Side-chain changes in a nanobody against pyridoxamine 5'-phosphate oxidase

The target is pyridoxamine 5'-phosphate oxidase from Micrococcales.

Target sequence: MTMTTPKMNIHDPNRAEAHGNPVTILSEEECWELAEQTNFARLGTFLDGEIYITPINIITDSGKIYFRTASGSKLTRLMIEEKVTVEFDRVEGGGAYSVNIHGVARLLTDSEEIAHAHSLNLEPWLHTEKIEFVEIIPTSSSGRRFRLGS

Starting nanobody, numbered sequentially along the chain: QVQLVESGGGLVQAGGSLRLSCAASGFTVHVHMMGWYRQAPGKQRELVAAISPFDDTKYGDSVKGRFTISRGNAKNTVYLQMNSLSVEDTAVYYCARGRPQSDDMTTPEGYDYWGQGTQVTVSS

Predicted complex (target, then binder):
């Protein structure tokens, strides 16, 4: 019986092909393709020296990420052209991946933009009368795919 | 824009082997669920093999131990190695890509793009 090492060697891209290497670096294209397959993610924000992690439901369209949130929430008060990170992961069977997409978030206020976001068929966050939409324009991404046990 | 093109089908004697290829364009096979299905005349389309983005595999009961699904990430291609073929394996074989966020590897409704198919004919 052989045990794969639990250590991840992600600092040197030239080591990705080593025998038994449990970690593969994802390209930006692969990270985006995985985002297109994702509806649940976590939003990282920073305000007044504090980091916030908030669960969100996302959809992608035309190279952008959208989500719905309740009006007046702490999240909507943070979203004035701020840097954010969207993190998502999936663990299944003998493998997993983790992706961070960095971007700039803005709250949608234009009626045509709101109508477009509404048409994307986002899953309801809550059944509330006051919904706001946030658009995230990605700036960079990073991701890893790894094997769990072998 | 998404395309799946199967190749490698043909006529083979029972007991023989074939390797099917599915060349993909417009997406990266290695981060999608991919599958092989087959349909014989008068029969429903049935699962042959599927591979998850995490390299977990599933096989139809009639092909377990004889067929192997794999992918070549450098060539953006999915393969089906078929060994110990019998006349019951005669069918059109289809390559398919899984729907976003689908974890249903076993039914055709879990897949949103299909190739045109390649004929495999096994003679006695």
């Amino acid at each position: 019986m052989t045990m794969t090492t639990p250590k991840m060697n992600i600092h040197d891209p030239n080591r990705a092909e080593a025998h038994g290497n449990p970690v593969t670096i994802l390209s930006e294209e692969e990270c985006w393709e995985l985002a297109e397959q994702t509806n649940f993610a976590r939003l990282g924000t920073f305000l007044d020296g504090e980091i916030y992690i908030t669960p969100i439901n996302i959809i992608t369209d035309s190279g952008k990420i959208y989500f719905r949130t309740a009006s007046g929430s702490k999240l909507t008060r943070l979203m004035i052209e701020e840097k954010v990170t969207v993190e998502f992961d999936r663990v299944e069977g003998g493998g997993a991946y983790s992706v961070n997409i960095h971007g700039v978030a803005r709250l949608l206020t234009d009626s045509e933009e709101i109508a477009h976001a509404h048409s994307l068929n986002l899953e309801p966050w809550l059944h509330t009368e006051k919904i706001e939409f946030v658009e995230i324009i990605p700036t960079s991404s990073s991701g890893r795919r790894f094997r769990l046990g072998s | 824009q998404v395309q799946l093109v199967e190749s490698g089908g043909g006529l083979v004697q029972a007991g023989g082997s074939l390797r099917l290829s599915c060349a993909a364009s417009g997406f990266t096979v290695h981060v999608h669920m991919m599958g092989w299905y087959r349909q014989a005349p008068g029969k429903q389309r049935e699962l042959v093999a599927a591979i998850s983005p995490f390299d977990d595999t599933k096989y139809g009961d009639s092909v377990k131990g004889r067929f192997t699904i794999s992918r070549g990430n450098a060539k953006n291609t999915v393969y089906l190695q078929m060994n110990s073929l019998s006349v019951e394996d005669t069918a059109v074989y289809y390559c398919a890509r899984g729907r976003p966020q689908s974890d249903d590897m076993t039914t055709p409704e879990g897949y949103d793009y299909w190739g045109q198919g390649t004929q495999v004919t096994v003679s006695s």

All structures and binding effects described here are computed rather than measured.

1. The predicted verdict on F27->K, in the binder's CDR1, is greatly reduced binding. F27 only grazes target E33, and the variant cannot be placed reliably on the target. So small a contact does not explain the loss, but the ring may support the shape of CDR1 in a way that lysine cannot. F27 stays.

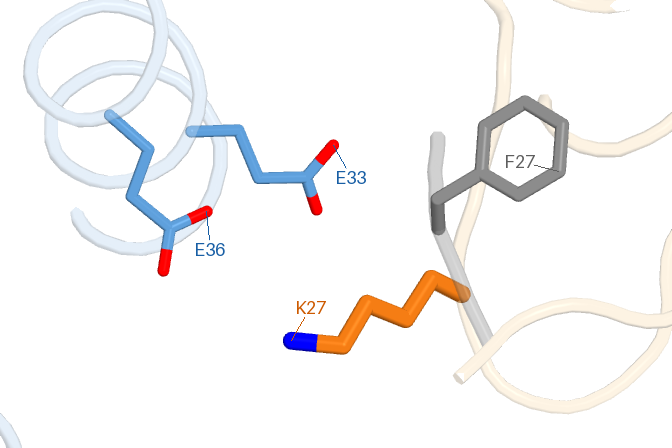
F27->K laid onto the earlier design's pose, with the old side chain gray, the new one orange and target E33 and E36 blue. These views use one predicted model apiece and draw its polar contacts as dashes; the text follows the consensus of the predictions, so the two can differ.

2. The model says that T28->N, also in CDR1, leaves the interface about as strong as before. Asparagine, another small polar residue, keeps the side-chain and backbone hydrogen bonds to E33 on the target helix. Binder H30 loses its contacts with target E30 at no evident net cost. T28 is retained.

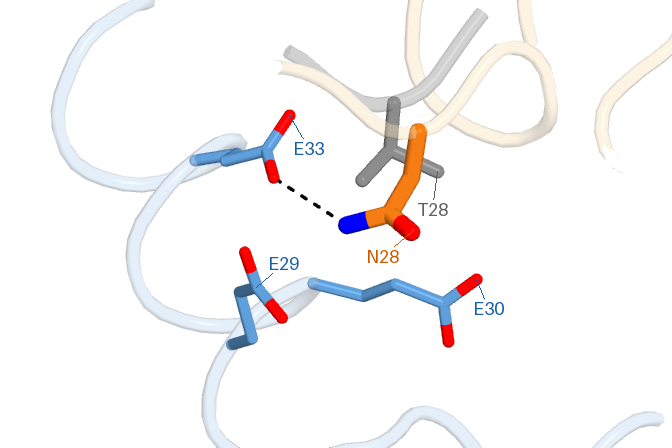
T28->N beside target E29, E30 and E33.

3. In CDR3, Q101->A is expected to leave the stability of the complex essentially unchanged. Glutamine hydrogen-bonds to the backbone of target Q37 and T38 and lies against both and N39, whereas alanine scarcely reaches Q37. These contacts therefore seem to contribute little. Q101 is retained.

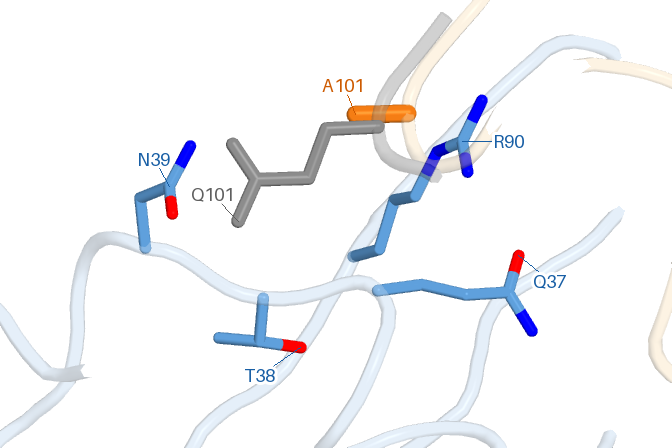
Q101->A with target Q37, T38, N39 and R90.

4. With D103->R in CDR3, predicted binding improves. Aspartate makes only marginal contact with target R90, while arginine rests against the strand residues R90 and E92. The gain comes despite the like charge of R90, and may reflect the longer reach or the removal of a negative charge near E92. This variant becomes the best design so far.

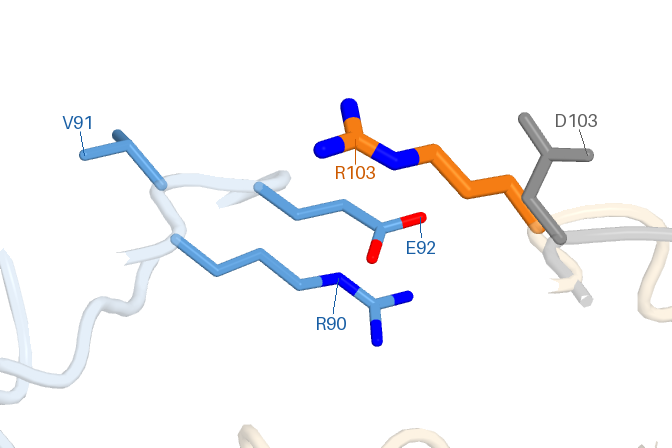
D103->R beside target R90, V91 and E92.

5. The computed verdict on F54->W, in CDR2, is reduced binding. Both rings lie against target R90, E92, G95, A96 and Y97, and the only contact lost is between binder Q101 and target N39. The contacts offer little explanation, though the larger indole may fit this surface less well. The change is dropped.

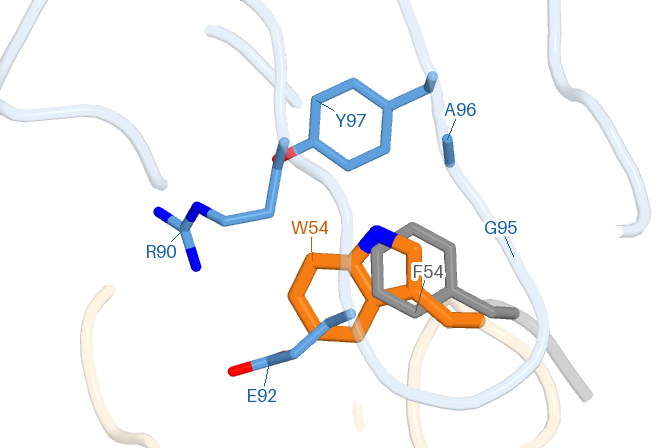
F54->W with target R90, E92, G95, A96 and Y97.

6. According to the model, F54->Y greatly weakens the interface. Phenylalanine covers the target patch around G95 to Y97, but the tyrosine variant has no dependable bound arrangement. The two differ only by a hydroxyl, which may be crowded here or buried without a partner. F54 stays.

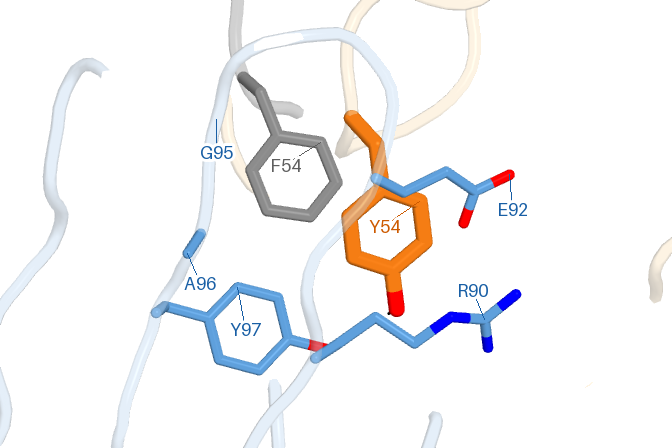
F54->Y with target R90, E92, G95, A96 and Y97.

7. F54->H is expected to weaken the complex severely. The model gives no reliable placement, so the fate of the contacts made by phenylalanine is unknown. Histidine is smaller and more polar, and the result suggests that an aromatic ring alone is not enough for this patch. The change is discarded.

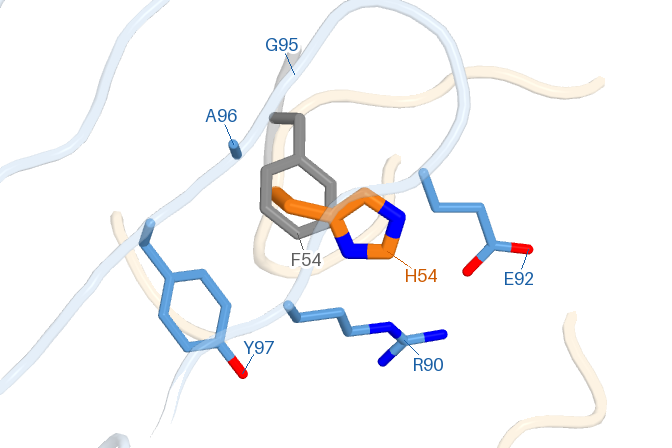
F54->H with target R90, E92, G95, A96 and Y97.

8. As for H30->S in CDR1, modelled binding improves. In the best design so far, histidine offers only a backbone hydrogen bond to target R145. Serine keeps it and adds a hydrogen bond to target E30, although binder R103 loses contact with target E92. The short hydroxyl side chain is plausibly better placed to meet the E30 carboxylate. S30 is carried forward with R103.

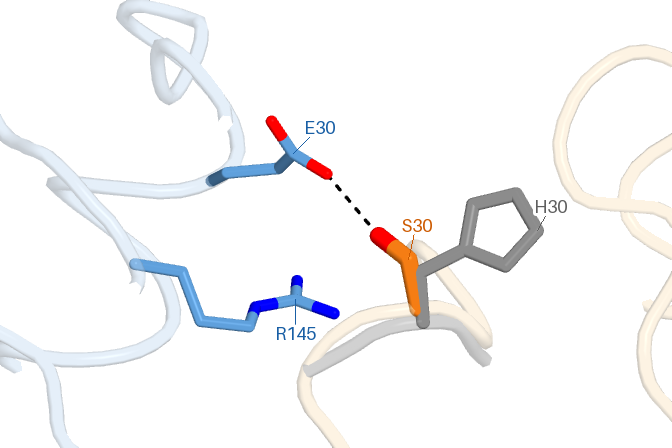
H30->S with target E30 and R145.

9. For P53->I in CDR2, the predicted verdict is improved binding. Proline only brushes target R145, whereas isoleucine lies against target Y97 and makes a backbone hydrogen bond to R145. Binder V31, H32 and F54 gain contacts with target E33, Q37 and R145, respectively. Meanwhile binder F54 and R103 lose contact with target R90, and binder Q101 no longer rests against target Q37. Added hydrophobic contact and a less constrained backbone may both help. I53 joins the best design so far.

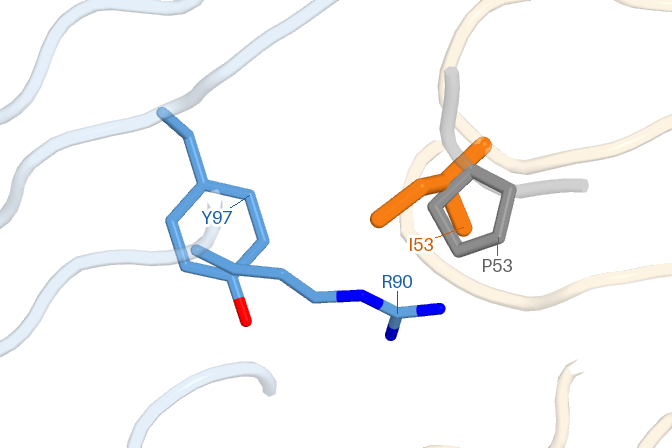
P53->I beside target R90 and Y97.

10. The model indicates that V31->N, in CDR1, weakens the interface sharply. Valine sits against E30, E33 and L34 of the target helix, with a backbone hydrogen bond to Q37. Asparagine still touches L34 but bonds instead to target E33, R145 and the E30 backbone. Binder H32 loses contact with target Q37, while binder I53 gains one with target R90. The new hydrogen bonds apparently cannot repay the cost of burying an amide in place of a nonpolar group. V31 stays.

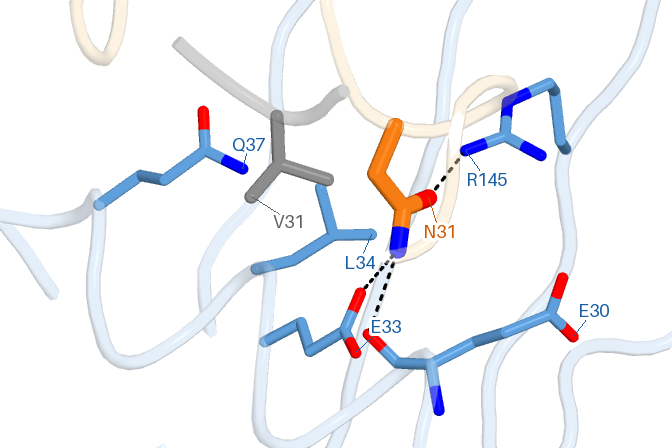
V31->N among target E30, E33, L34, Q37 and R145.

11. T28->H is expected to leave the complex about as stable as before. Histidine keeps the hydrogen bonds to target E33, gives up the one to E29, and lies along E29, E30 and E33. Binder Q101 and R103 regain contact with target Q37 and R90, respectively, while binder H32 parts from Q37. These exchanges seem to balance, and T28 is retained.

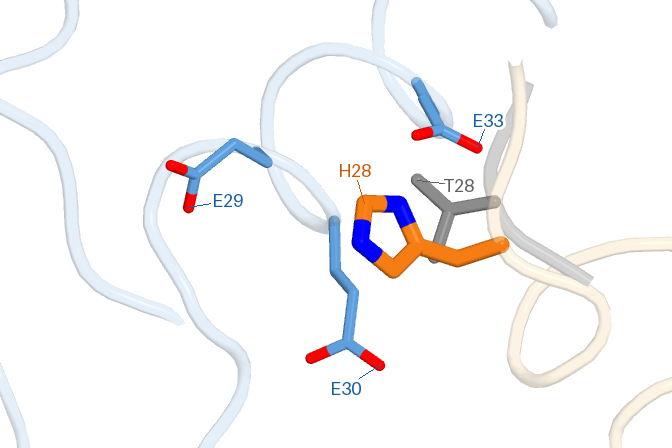
T28->H beside target E29, E30 and E33.

12. In the case of F54->N, predicted binding suffers. Asparagine stays against target G95 and A96 and forms hydrogen bonds involving the backbone with G95 and R147, but gives up the ring's contacts with E92, Y97 and R145. Elsewhere, binder I53, D56 and Q101 come against target L34, G93 and Q37, respectively, and Q101 loses its hydrogen bond. The new contacts probably fail to replace the broad nonpolar face of the ring. F54 stays.

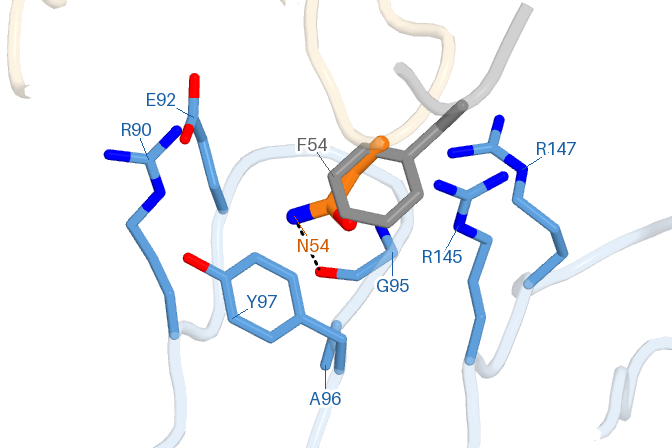
F54->N with target R90, E92, G95, A96, Y97, R145 and R147.

13. The computed verdict on R103->K is essentially unchanged binding. In the best design so far, arginine lies against target E92 and forms a salt bridge with it, whereas lysine only skims target V91 and E92. The salt bridge thus appears dispensable, as exposed ion pairs often are. R103 is retained.

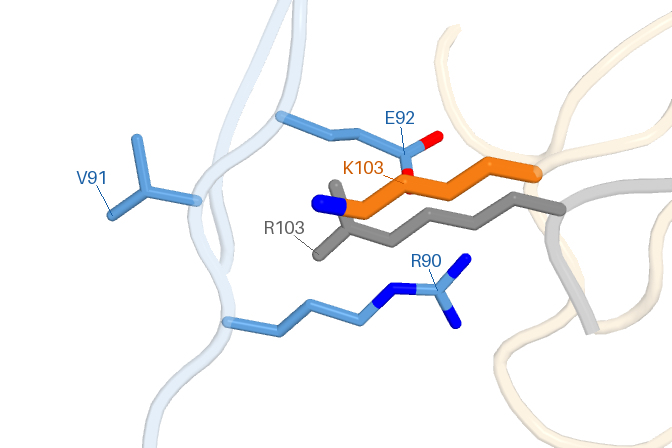
R103->K beside target R90, V91 and E92.

14. The model says that I53->L leaves the strength of the interface much the same. Leucine preserves the contact with target Y97 and the backbone hydrogen bond to R145, and binder D55 gains a contact with target R147. Either branching pattern seems to suit an aliphatic side chain of this size. I53 is retained.

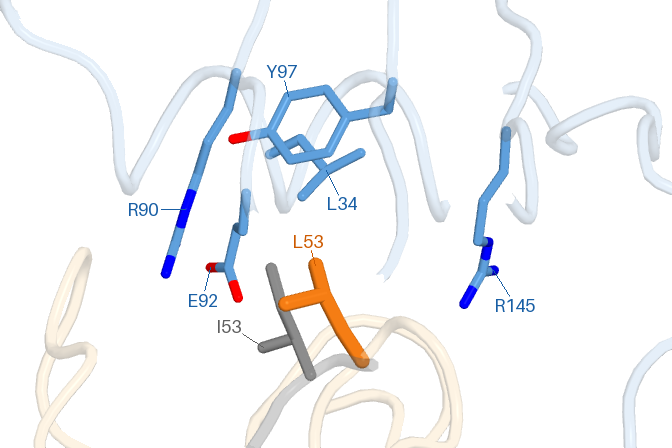
I53->L among target L34, R90, E92, Y97 and R145.

15. Q101->G is expected to have little effect on the stability of the complex. Glutamine hydrogen-bonds to the backbone of target Q37, while glycine bonds to that residue through its own backbone, and binder H32 loses contact with it. As with alanine, the result suggests that the side chain adds little. Q101 is retained.

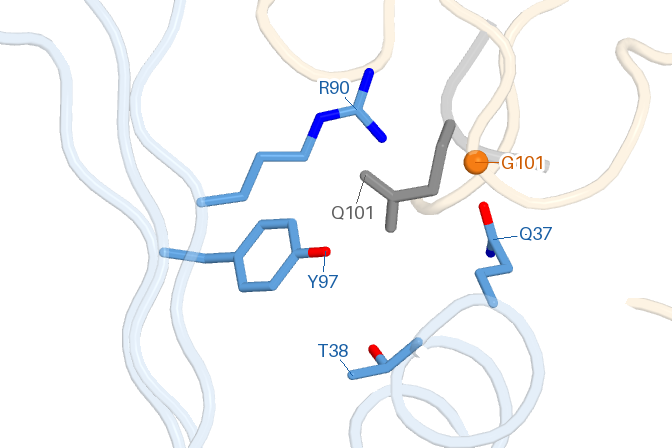
Q101->G with target Q37, T38, R90 and Y97.

16. With T28->N, now made alongside S30, I53 and R103, predicted binding is largely unaffected. Asparagine loses the hydrogen bond to target E29 but keeps those to E33 and rests against that residue. The E33 bonds are common to every residue tried here, which may explain the tolerance. T28 is retained.

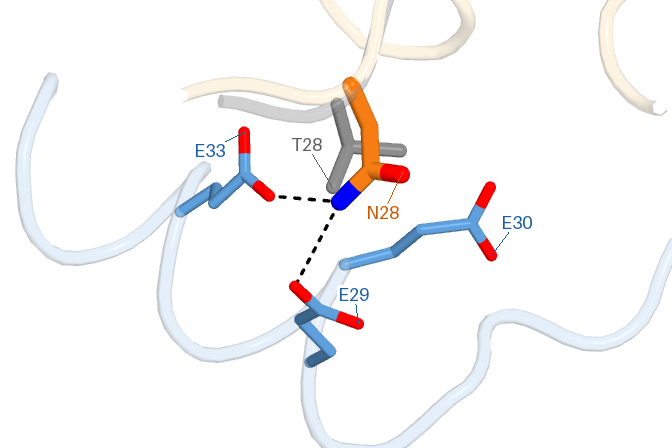
T28->N with target E29, E30 and E33.

17. The predicted verdict on R103->Q is about the same binding. Neutral glutamine stays against target E92 without a salt bridge. Since arginine, lysine and glutamine perform alike, the earlier gain probably owes more to removing aspartate, or to a longer side chain, than to positive charge. R103 is retained.

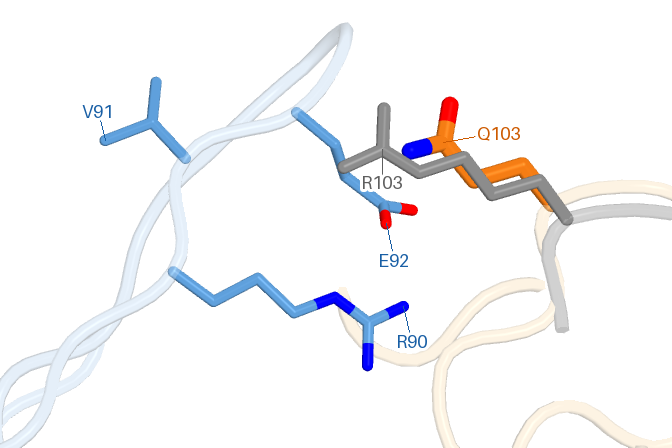
R103->Q beside target R90, V91 and E92.

The best design overall carries H30->S, P53->I and D103->R. It is predicted to bind far better than the starting nanobody, and its interface is modelled with confidence.

Final sequence: QVQLVESGGGLVQAGGSLRLSCAASGFTVSVHMMGWYRQAPGKQRELVAAISIFDDTKYGDSVKGRFTISRGNAKNTVYLQMNSLSVEDTAVYYCARGRPQSRDMTTPEGYDYWGQGTQVTVSS

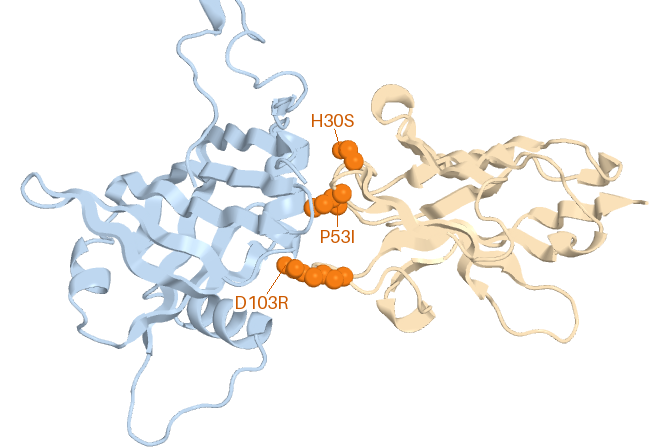
The whole final complex, with the target pale blue, the binder pale orange and the side chains that differ from the start as orange spheres.

The predictions favor a binder that sets nonpolar side chains against two parts of this target. On the helix spanning target E29 to Q37, they favor valine at binder position 31, with serine at 30 bonding to target E30 and R145. On the strands around target Y97, they favor phenylalanine at binder position 54, which outperforms every replacement tried, and isoleucine or leucine over proline at 53. Binder F27 is also worth keeping, perhaps as support for CDR1.

Other binder positions are more permissive in the model. Position 28 accepts threonine, asparagine or histidine, all of which bond to target E33. Position 101 accepts glutamine, alanine or glycine, and 103 accepts a long polar side chain, whether positive or neutral. The predictions argue against aspartate at 103, lysine at 27, a larger or more polar ring at 54, and asparagine at 31 or 54, even where it offers new hydrogen bonds.